# Fitting a nanobody to a YcxB-like protein from Sulfurimonas

The nanobody in this study covered a mixed surface on its target, a YcxB-like domain-containing protein from Sulfurimonas. Helices, strands and loops met there, placing hydrophobic side chains beside polar and charged ones.

Target sequence: MSKQIEINFIWNQELALITSKLYYDYDMRHSNKRYIGWFFVGLVQFGIVGALKHDSYGLLYASTFLVLYWYYGRWYLRKRMLLNFYKKKSPKNAHIHFIVKDDGLHGDNDLISWNDIHKVIKLDKGILIQSIQNTLFFENSAFKSSDDRMKFIEITKEKGKI

Starting nanobody: QVKLEESGGGSVQAGGSLRLSCAASGHTSNIIAMGWFRQVPGKEREGVARIIVKNGNTWYADSVRDRFTISQDNAKNTVYLQMNSLKLEDTAIYYCTLEKSYGGLYFPYERVWGQGTQVTVSS

Structure prediction before any mutation:
């Protein structure tokens, strides 16, 4: 007789920032955003030609700013926005409880349906869940046992999310 | 800077109906969900109903399932709570809530709260 898998963790500013960084890094590596970065690097090459052969520095300056913004500035600005948001609205350490059921993840007063979950990403320190509603990170310690974590992973495979 | 404006509360006899409305204004981008909580004085707030704005999925507390219906008007960022077959225990202050994504991250405990509207059910 299978028991229901329970997921418990503390949601706070630290975990929210970690979760946001993990998803940001994943998205930068696996979405069309990587091609935009390559395009800006290409513009730097034309900017160099303009500077060296035509004594024209406009494209070089603009393209260099775009590369720096794209690879470094975007996370920095996003992090600052998140930190400012958490200063105003940061919850105290919130205890989160989910029960894994056939139709999804059941919280105290919400439901994340399997149909609303787009992708489950297995990482060394936990499991990242991308849904239409939110992005969650279930640290390995959020499960009662590693057996429960492995069963959860198998359920997500059966639902086609890994 | 999202503001919630509630309306539709009041007094009704048991078995009656009320319809609550909640309109969101201001920075309404990245709204994930809207819903209703209620609070009986001296008790903790409890969730009543919730709707996911993008796909219309709903959730209801067991105590109100089949009696309350939540719906939305996407064009106006407005949600409605139709309360039918009201009982004495439904008497509470009803708060509209809004859940908002921030930077691609939804934090389920980041809620914007309305001021609340009183619903009183009498026999």
């Amino acid at each position: 007789m299978s028991k229901q898998i329970e997921i418990n963790f503390i949601w706070n500013q630290e975990l929210a920032l970690i979760t946001s960084k993990l998803y940001y890094d994943y998205d930068m590596r696996h979405s069309n955003k990587r091609y935009i970065g390559w395009f800006f690097v290409g513009l730097v090459q034309f900017g160099i030609v303009g500077a060296l052969k035509h004594d024209s520095y406009g494209l070089l300056y603009a393209s260099t700013f775009l590369v720096l913004y794209w690879y470094y500035g975007r996370w920095y600005l996003r992090k600052r926005m998140l930190l400012n948001f958490y200063k105003k609205k940061s919850p105290k350490n919130a205890h989160i409880h989910f029960i894994v059921k056939d139709d999804g993840l059941h919280g105290d007063n919400d439901l994340i349906s399997w149909n609303d979950i787009h992708k489950v990403i297995k990482l060394d320190k936990g499991i990242l869940i991308q849904s239409i509603q939110n992005t969650l990170f279930f640290e390995n310690s959020a499960f009662k046992s590693s057996d429960d974590r492995m069963k959860f992973i198998e359920i997500t495979k059966e639902k086609g999310k890994i | 800077q999202v503001k919630l404006e509630e309306s539709g509360g009041g007094s009704v006899q048991a078995g009656g109906s009320l319809r609550l409305s909640c309109a969101a204004s201001g920075h309404t981008s990245n709204i994930i969900a809207m819903g209703w909580f209620r609070q009986v004085p001296g008790k903790e707030r409890e969730g009543v109903a919730r709707i996911i704005v993008k796909n219309g999925n709903t959730w209801y507390a067991d105590s109100v399932r089949d009696r309350f219906t939540i719906s939305q008007d996407n064009a106006k960022n407005t949600v409605y709570l139709q309360m039918n077959s009201l009982k004495l225990e439904d008497t509470a202050i009803y708060y509209c809530t809004l859940e908002k994504s921030y930077g691609g991250l939804y934090f389920p405990y980041e809620r914007v709260w309305g001021q609340g509207t009183q619903v009183t059910v009498s026999s």

All structures and outcomes were computed, and none was checked by experiment. Each candidate was made from the best design so far, called the parent, and compared with it. Residues are numbered sequentially along each chain, without an antibody numbering scheme.

## 1. Y102F

Y102F, in CDR3, was favored by the calculation. The tyrosine had rested against target M81, L82 and F85 and hydrogen-bonded to the backbone of this helix. Phenylalanine gave up the hydrogen bonding but kept the same neighbors, suggesting that this hydrophobic patch suited the ring and had little need of the hydroxyl. This candidate became the parent.

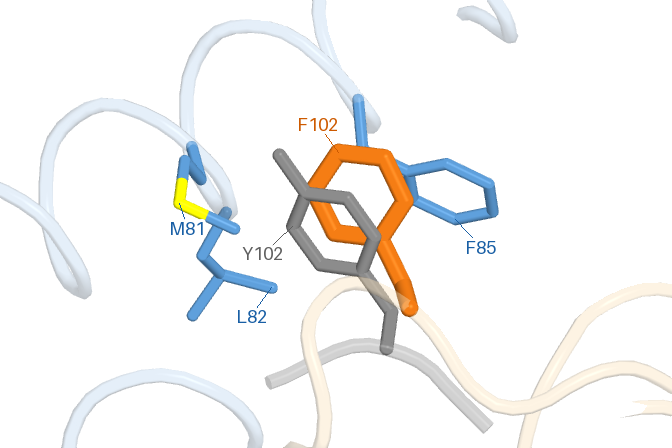
Y102F beside target M81, L82 and F85, with the old side chain gray, the new one orange and target residues blue. Dashes in these pictures mark polar contacts in a single prediction; the text follows the consensus of the predictions, so the two can differ.

## 2. G104P

G104P, in CDR3, was predicted to be very harmful. The glycine had only grazed target R78, yet with proline the nanobody could not be placed reliably. Proline restricts the backbone, and may have denied this version of the loop a shape it needed.

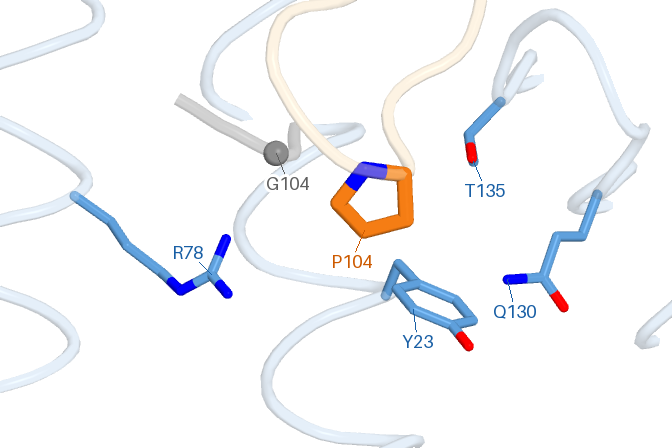
G104P laid onto the parent's pose, near target Y23, R78 and T135.

## 3. L105P

The CDR3 change L105P was inferior by the score. Leucine had lain against target R78 and L82, whereas the proline made a backbone hydrogen bond to target T135. Binder F102 also lost contact with target L82, so the new bond apparently did not repay the lost packing.

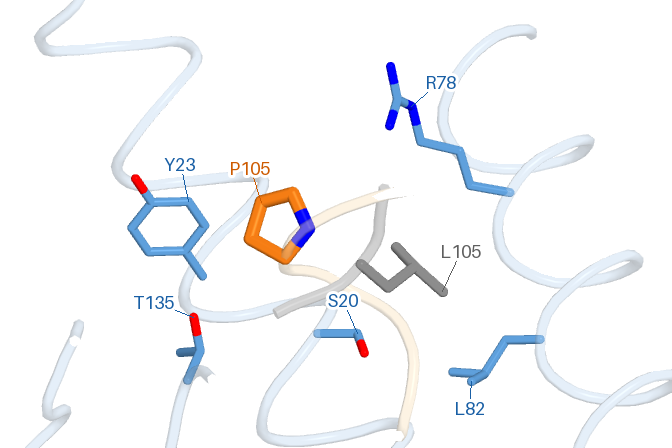
L105P among target R78, L82 and T135.

## 4. F102R and Y109P

The calculation strongly disfavored the CDR3 pair F102R and Y109P. In the parent, F102 had covered target M81, L82 and F85, while binder Y109 had no consistent partner. The candidate had no dependable pose. A charge in the hydrophobic patch, a constrained backbone, or both could have been responsible.

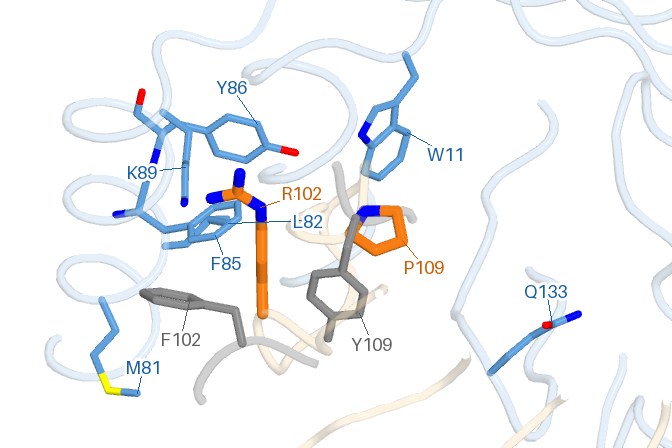
F102R and Y109P laid onto the parent's pose, near target M81, L82, F85 and Q133.

## 5. F102L and Y109P

F102L with Y109P was computed to be unfavorable. Leucine retained only target F85 from the ring's patch, and the proline brushed target N134. Hydrogen bonds from binder G47 to target N109 and from binder R50 to target Q133 disappeared. Because candidate 4 shared Y109P, the milder setback here suggested that position 102 tolerated a hydrophobic side chain better than a charged one.

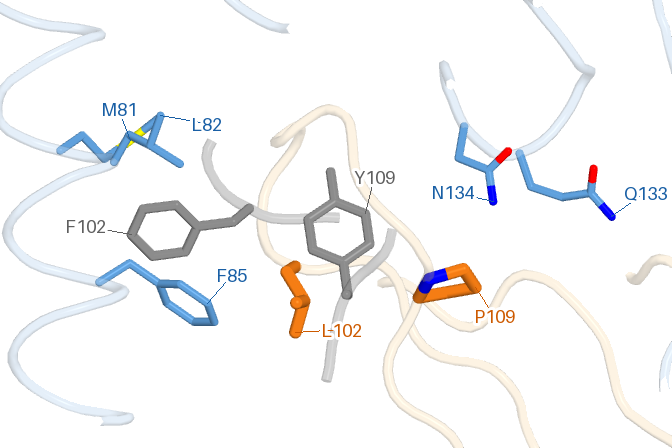
F102L and Y109P with target M81, L82, F85 and N134.

## 6. F102R and P108L

Combining F102R with P108L gave a candidate far inferior by the score. The changes replaced both the ring on the target's helical patch and a CDR3 proline that had leaned on target W11, and no reliable complex emerged. Arginine at 102 was again suspect, although its effect could not be separated from that of P108L.

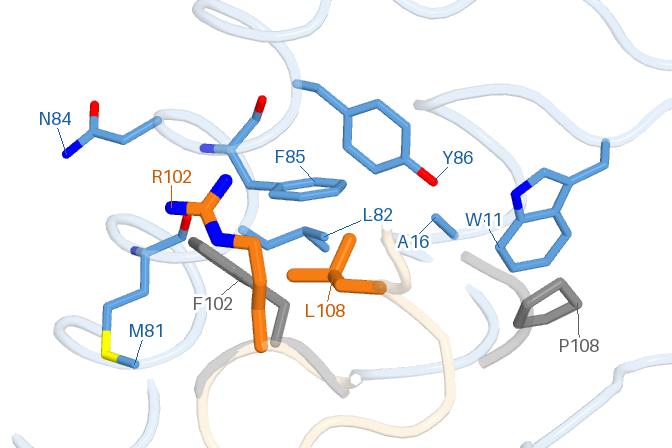
F102R and P108L laid onto the parent's pose, near target W11, M81, L82 and F85.

## 7. W59T

In CDR2, W59T was computed to be highly unfavorable. Tryptophan had spread across target N109, D110 and L111, and with threonine the pose became uncertain. The small side chain probably could not replace that broad, flat contact.

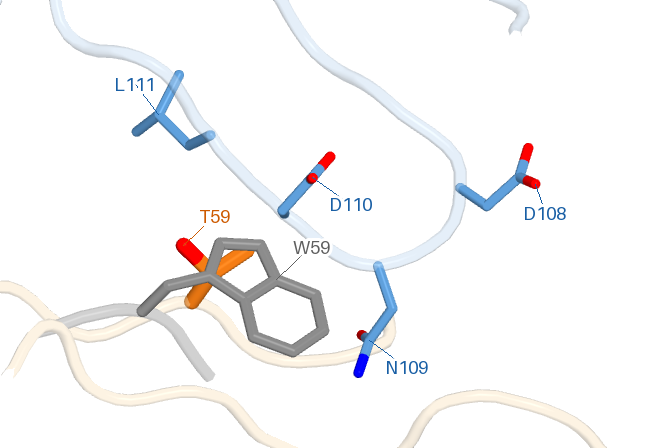
W59T beside target N109, D110 and L111.

## 8. N57D

N57D, also in CDR2, was strongly disfavored by the calculation. Asparagine had hydrogen-bonded to target D116, but the aspartate candidate found no convincing placement. Although similar in shape, aspartate lacks the amide's donor group, and its negative charge would be expected to repel that target carboxylate.

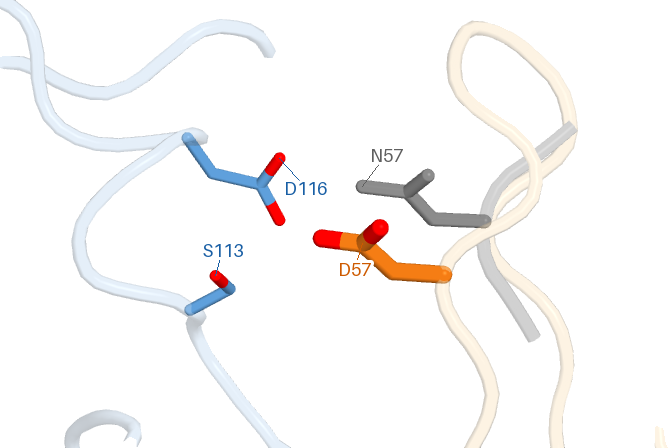
N57D near target S113 and D116.

## 9. R50L

The CDR2 change R50L was predicted to do severe harm. Arginine had lain along target D110 and hydrogen-bonded to target Q133. With leucine the complex was poorly defined, plausibly because a shorter, nonpolar side chain offered little to these polar neighbors.

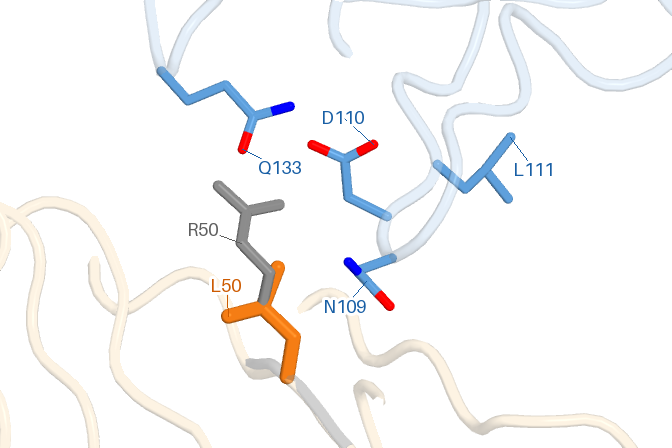
R50L laid onto the parent's pose, near target D110 and Q133.

## 10. F107S

The calculation disfavored F107S in CDR3. Phenylalanine had made only glancing contact with target W11, N134 and T135, and serine kept just the touch on W11. Such faint contacts did not readily explain the result.

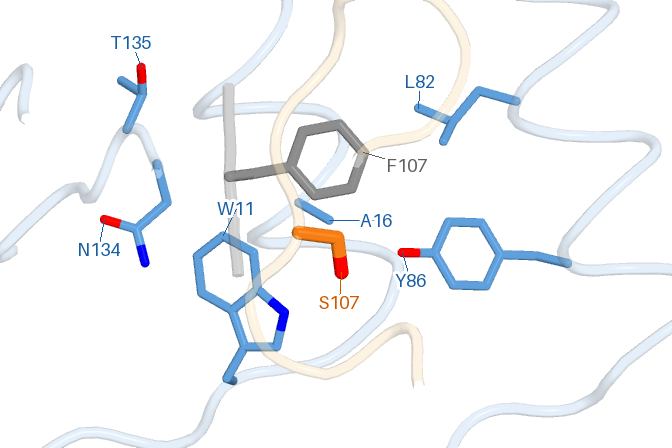
F107S with target W11, N134 and T135.

## 11. G104P and P108E

Together, G104P and P108E were strongly favored by the calculation. Where glycine had merely grazed target R78, P104 sat against target Y23 and R78 and formed a backbone-to-backbone hydrogen bond with target T135, in a strand. Position 108 traded its contact with target W11 for a salt bridge to R78, a hydrogen bond to S20 and packing against L82, all on target helices.

Elsewhere, binder S101 and G103 gained hydrogen bonds to target N134, and binder R50 now met target D110 through a salt bridge. Binder F37 and G47 lost their contacts with target N109.

G104P alone had been very harmful in candidate 2, so its effect depended on context. The glutamate may have anchored a loop arrangement that could accommodate proline, but P108E was never tried alone, and the credit belonged to the pair. Both changes passed into the new parent.

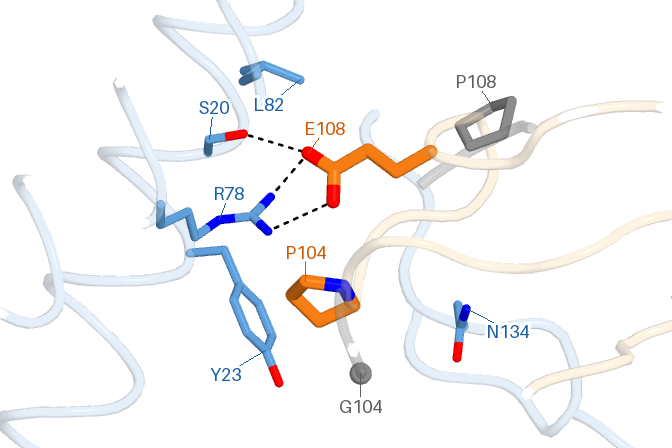
G104P and P108E near target S20, Y23, R78 and L82, with the old binder laid onto the new pose.

## 12. L105P

On this parent, L105P was computed to be very unfavorable. Leucine had been nestled against target T19, S20 and T135, whereas proline met target Y23 and the pose shifted. Binder F107 took over the leucine's former neighbors, but binder S101, G103 and P104 lost their hydrogen bonds to target N134 and T135. In neither parent had proline been an adequate substitute for leucine.

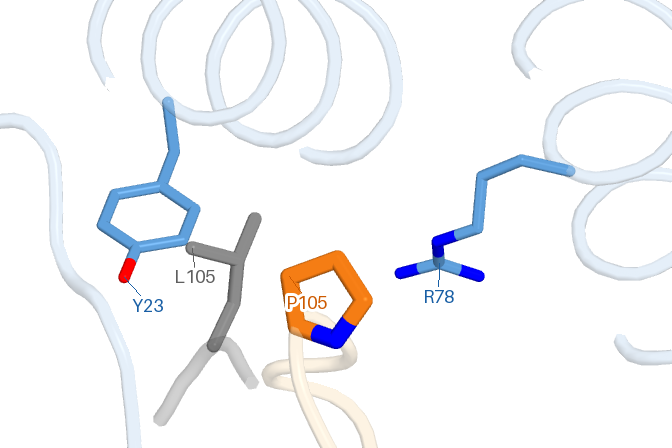
L105P near target Y23 and R78, with the old binder laid onto the new pose.

## 13. L105G

L105G was much inferior to the parent by the score. Glycine surrendered the packing against target T19 and S20 and only skimmed N134 and T135. Binder Y106 gained contact with target N134, but binder S101 and G103 lost their hydrogen bonds to it, as did binder R50 to target Q133. Taken with the proline results, this suggested that leucine's bulk helped seat the loop.

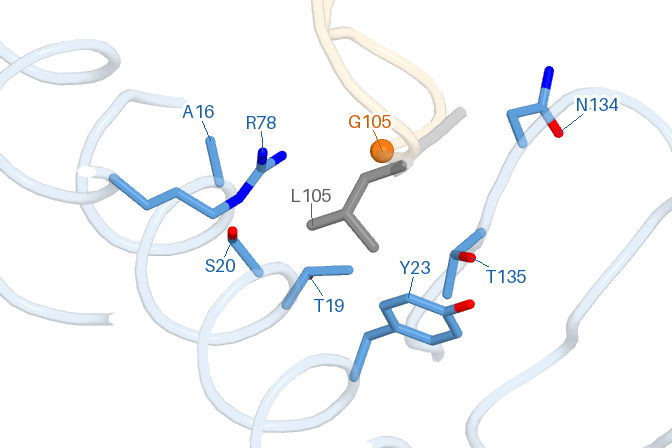
L105G among target T19, S20, N134 and T135.

## 14. W59K

W59K was predicted to be severely harmful. The tryptophan had covered target N109 and D110, and lysine left no trustworthy pose despite the prospect of pairing with the aspartate. With threonine also disfavored, the position appeared to depend on the ring's broad surface.

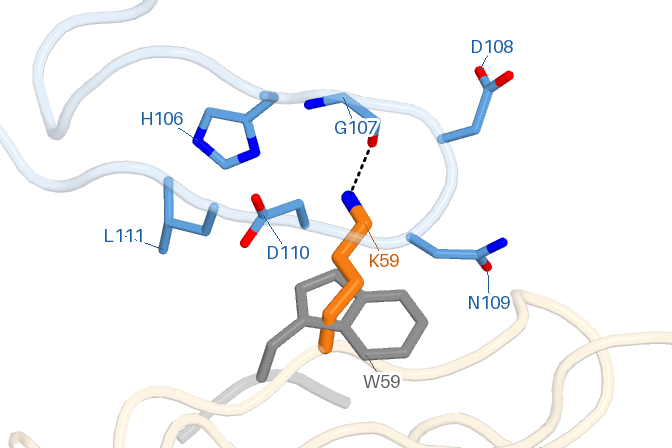
W59K beside target D108, N109 and D110.

## 15. K54R and Y106G

The calculation heavily disfavored K54R in CDR2 combined with Y106G in CDR3. The lysine had contacted target I132. The tyrosine had fitted among target F98, I112, Q133 and L136, hydrogen-bonded to D110 and paired its backbone with that of T135. The candidate could not be placed with confidence. Losing so well-connected a ring was the likelier cause, but neither change was tested separately.

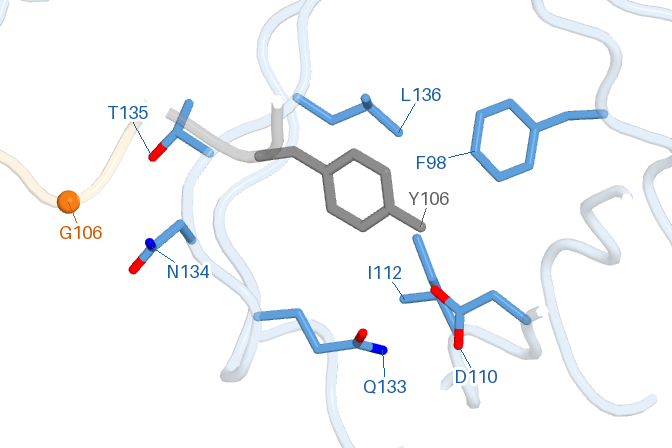
Y106G laid onto the parent's pose, among target F98, D110, I112 and L136.

## 16. E99R

E99R, in CDR3, was predicted to be helpful. Glutamate had lacked a steady partner, whereas arginine formed a salt bridge with target D110 and a hydrogen bond to target Q133. Binder R50 exchanged its bond to target Q133 for one to the backbone of target L111, and framework residue F37 regained contact with target N109. Reversing the charge probably suited the nearby aspartate, and this candidate became the parent.

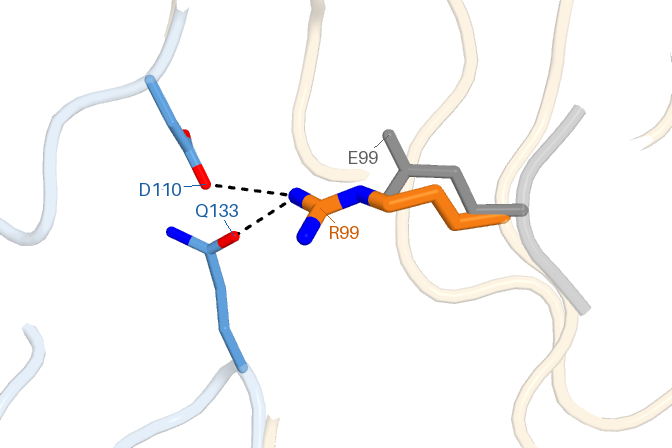
E99R beside target D110 and Q133.

## 17. I52N

The CDR2 change I52N proved far inferior by the score. Isoleucine had rested on target I132 and Q133, while asparagine offered a hydrogen bond to Q133 instead. Binder Y106 gained contact with target N134, but binder R99, S101 and G103 lost their hydrogen bonds to this target loop. Nonpolar packing here seemed to support the polar network next to it.

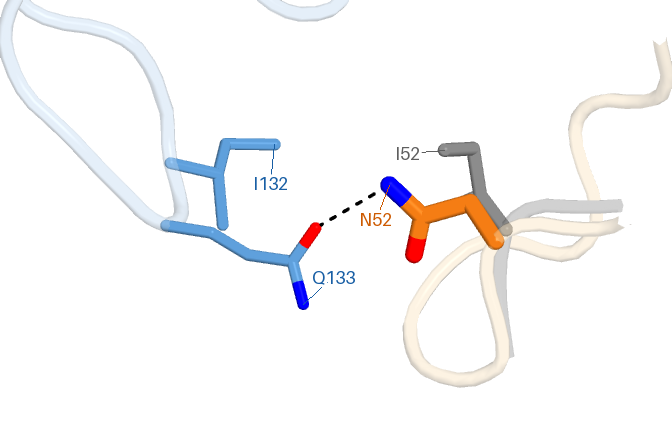
I52N beside target I132 and Q133.

## The resulting design and what the target favors

Candidate 16 was the best design overall. It carried E99R, Y102F, G104P and P108E, was far superior to the start by the score, and had a confidently predicted interface.

Final nanobody: QVKLEESGGGSVQAGGSLRLSCAASGHTSNIIAMGWFRQVPGKEREGVARIIVKNGNTWYADSVRDRFTISQDNAKNTVYLQMNSLKLEDTAIYYCTLRKSFGPLYFEYERVWGQGTQVTVSS

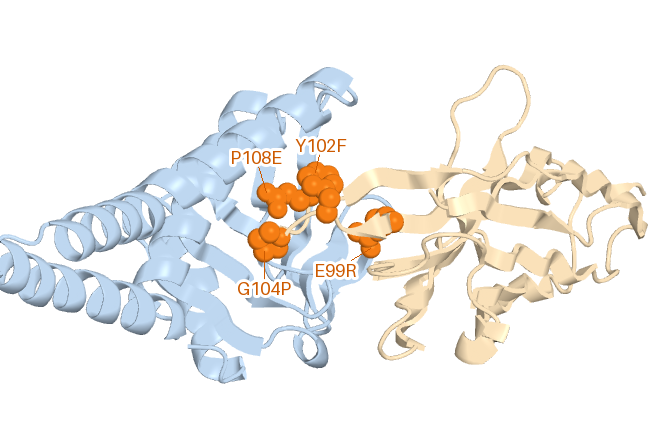
The final complex, with the target pale blue, the binder pale orange and side chains that differ from the start as orange spheres.

In CDR3, the predictions favor phenylalanine at 102 against target L82 and F85, and leucine at 105 against target T19, S20 and Y23. They favor proline at 104 together with glutamate at 108, the former pairing with the backbone of target T135 and the latter with the charge of target R78. Aromatic residues at 106 and 107 cover hydrophobic side chains on the target's strands, although the case for 106 rests on its contacts and a double change.

On the more polar side, the predictions favor arginines at binder 50 and 99 around target D110, with tryptophan at 59 alongside. They also favor isoleucine at 52 against target I132 and Q133, and a neutral hydrogen-bond donor at 57 facing target D116.

They argue against an acid at binder 57, arginine at 102, proline or glycine at 105, proline at 104 without its partner, and removal of the rings at 59 and 107. At both 52 and 105, a new hydrogen bond was computed to be a poor exchange for the packing it replaced.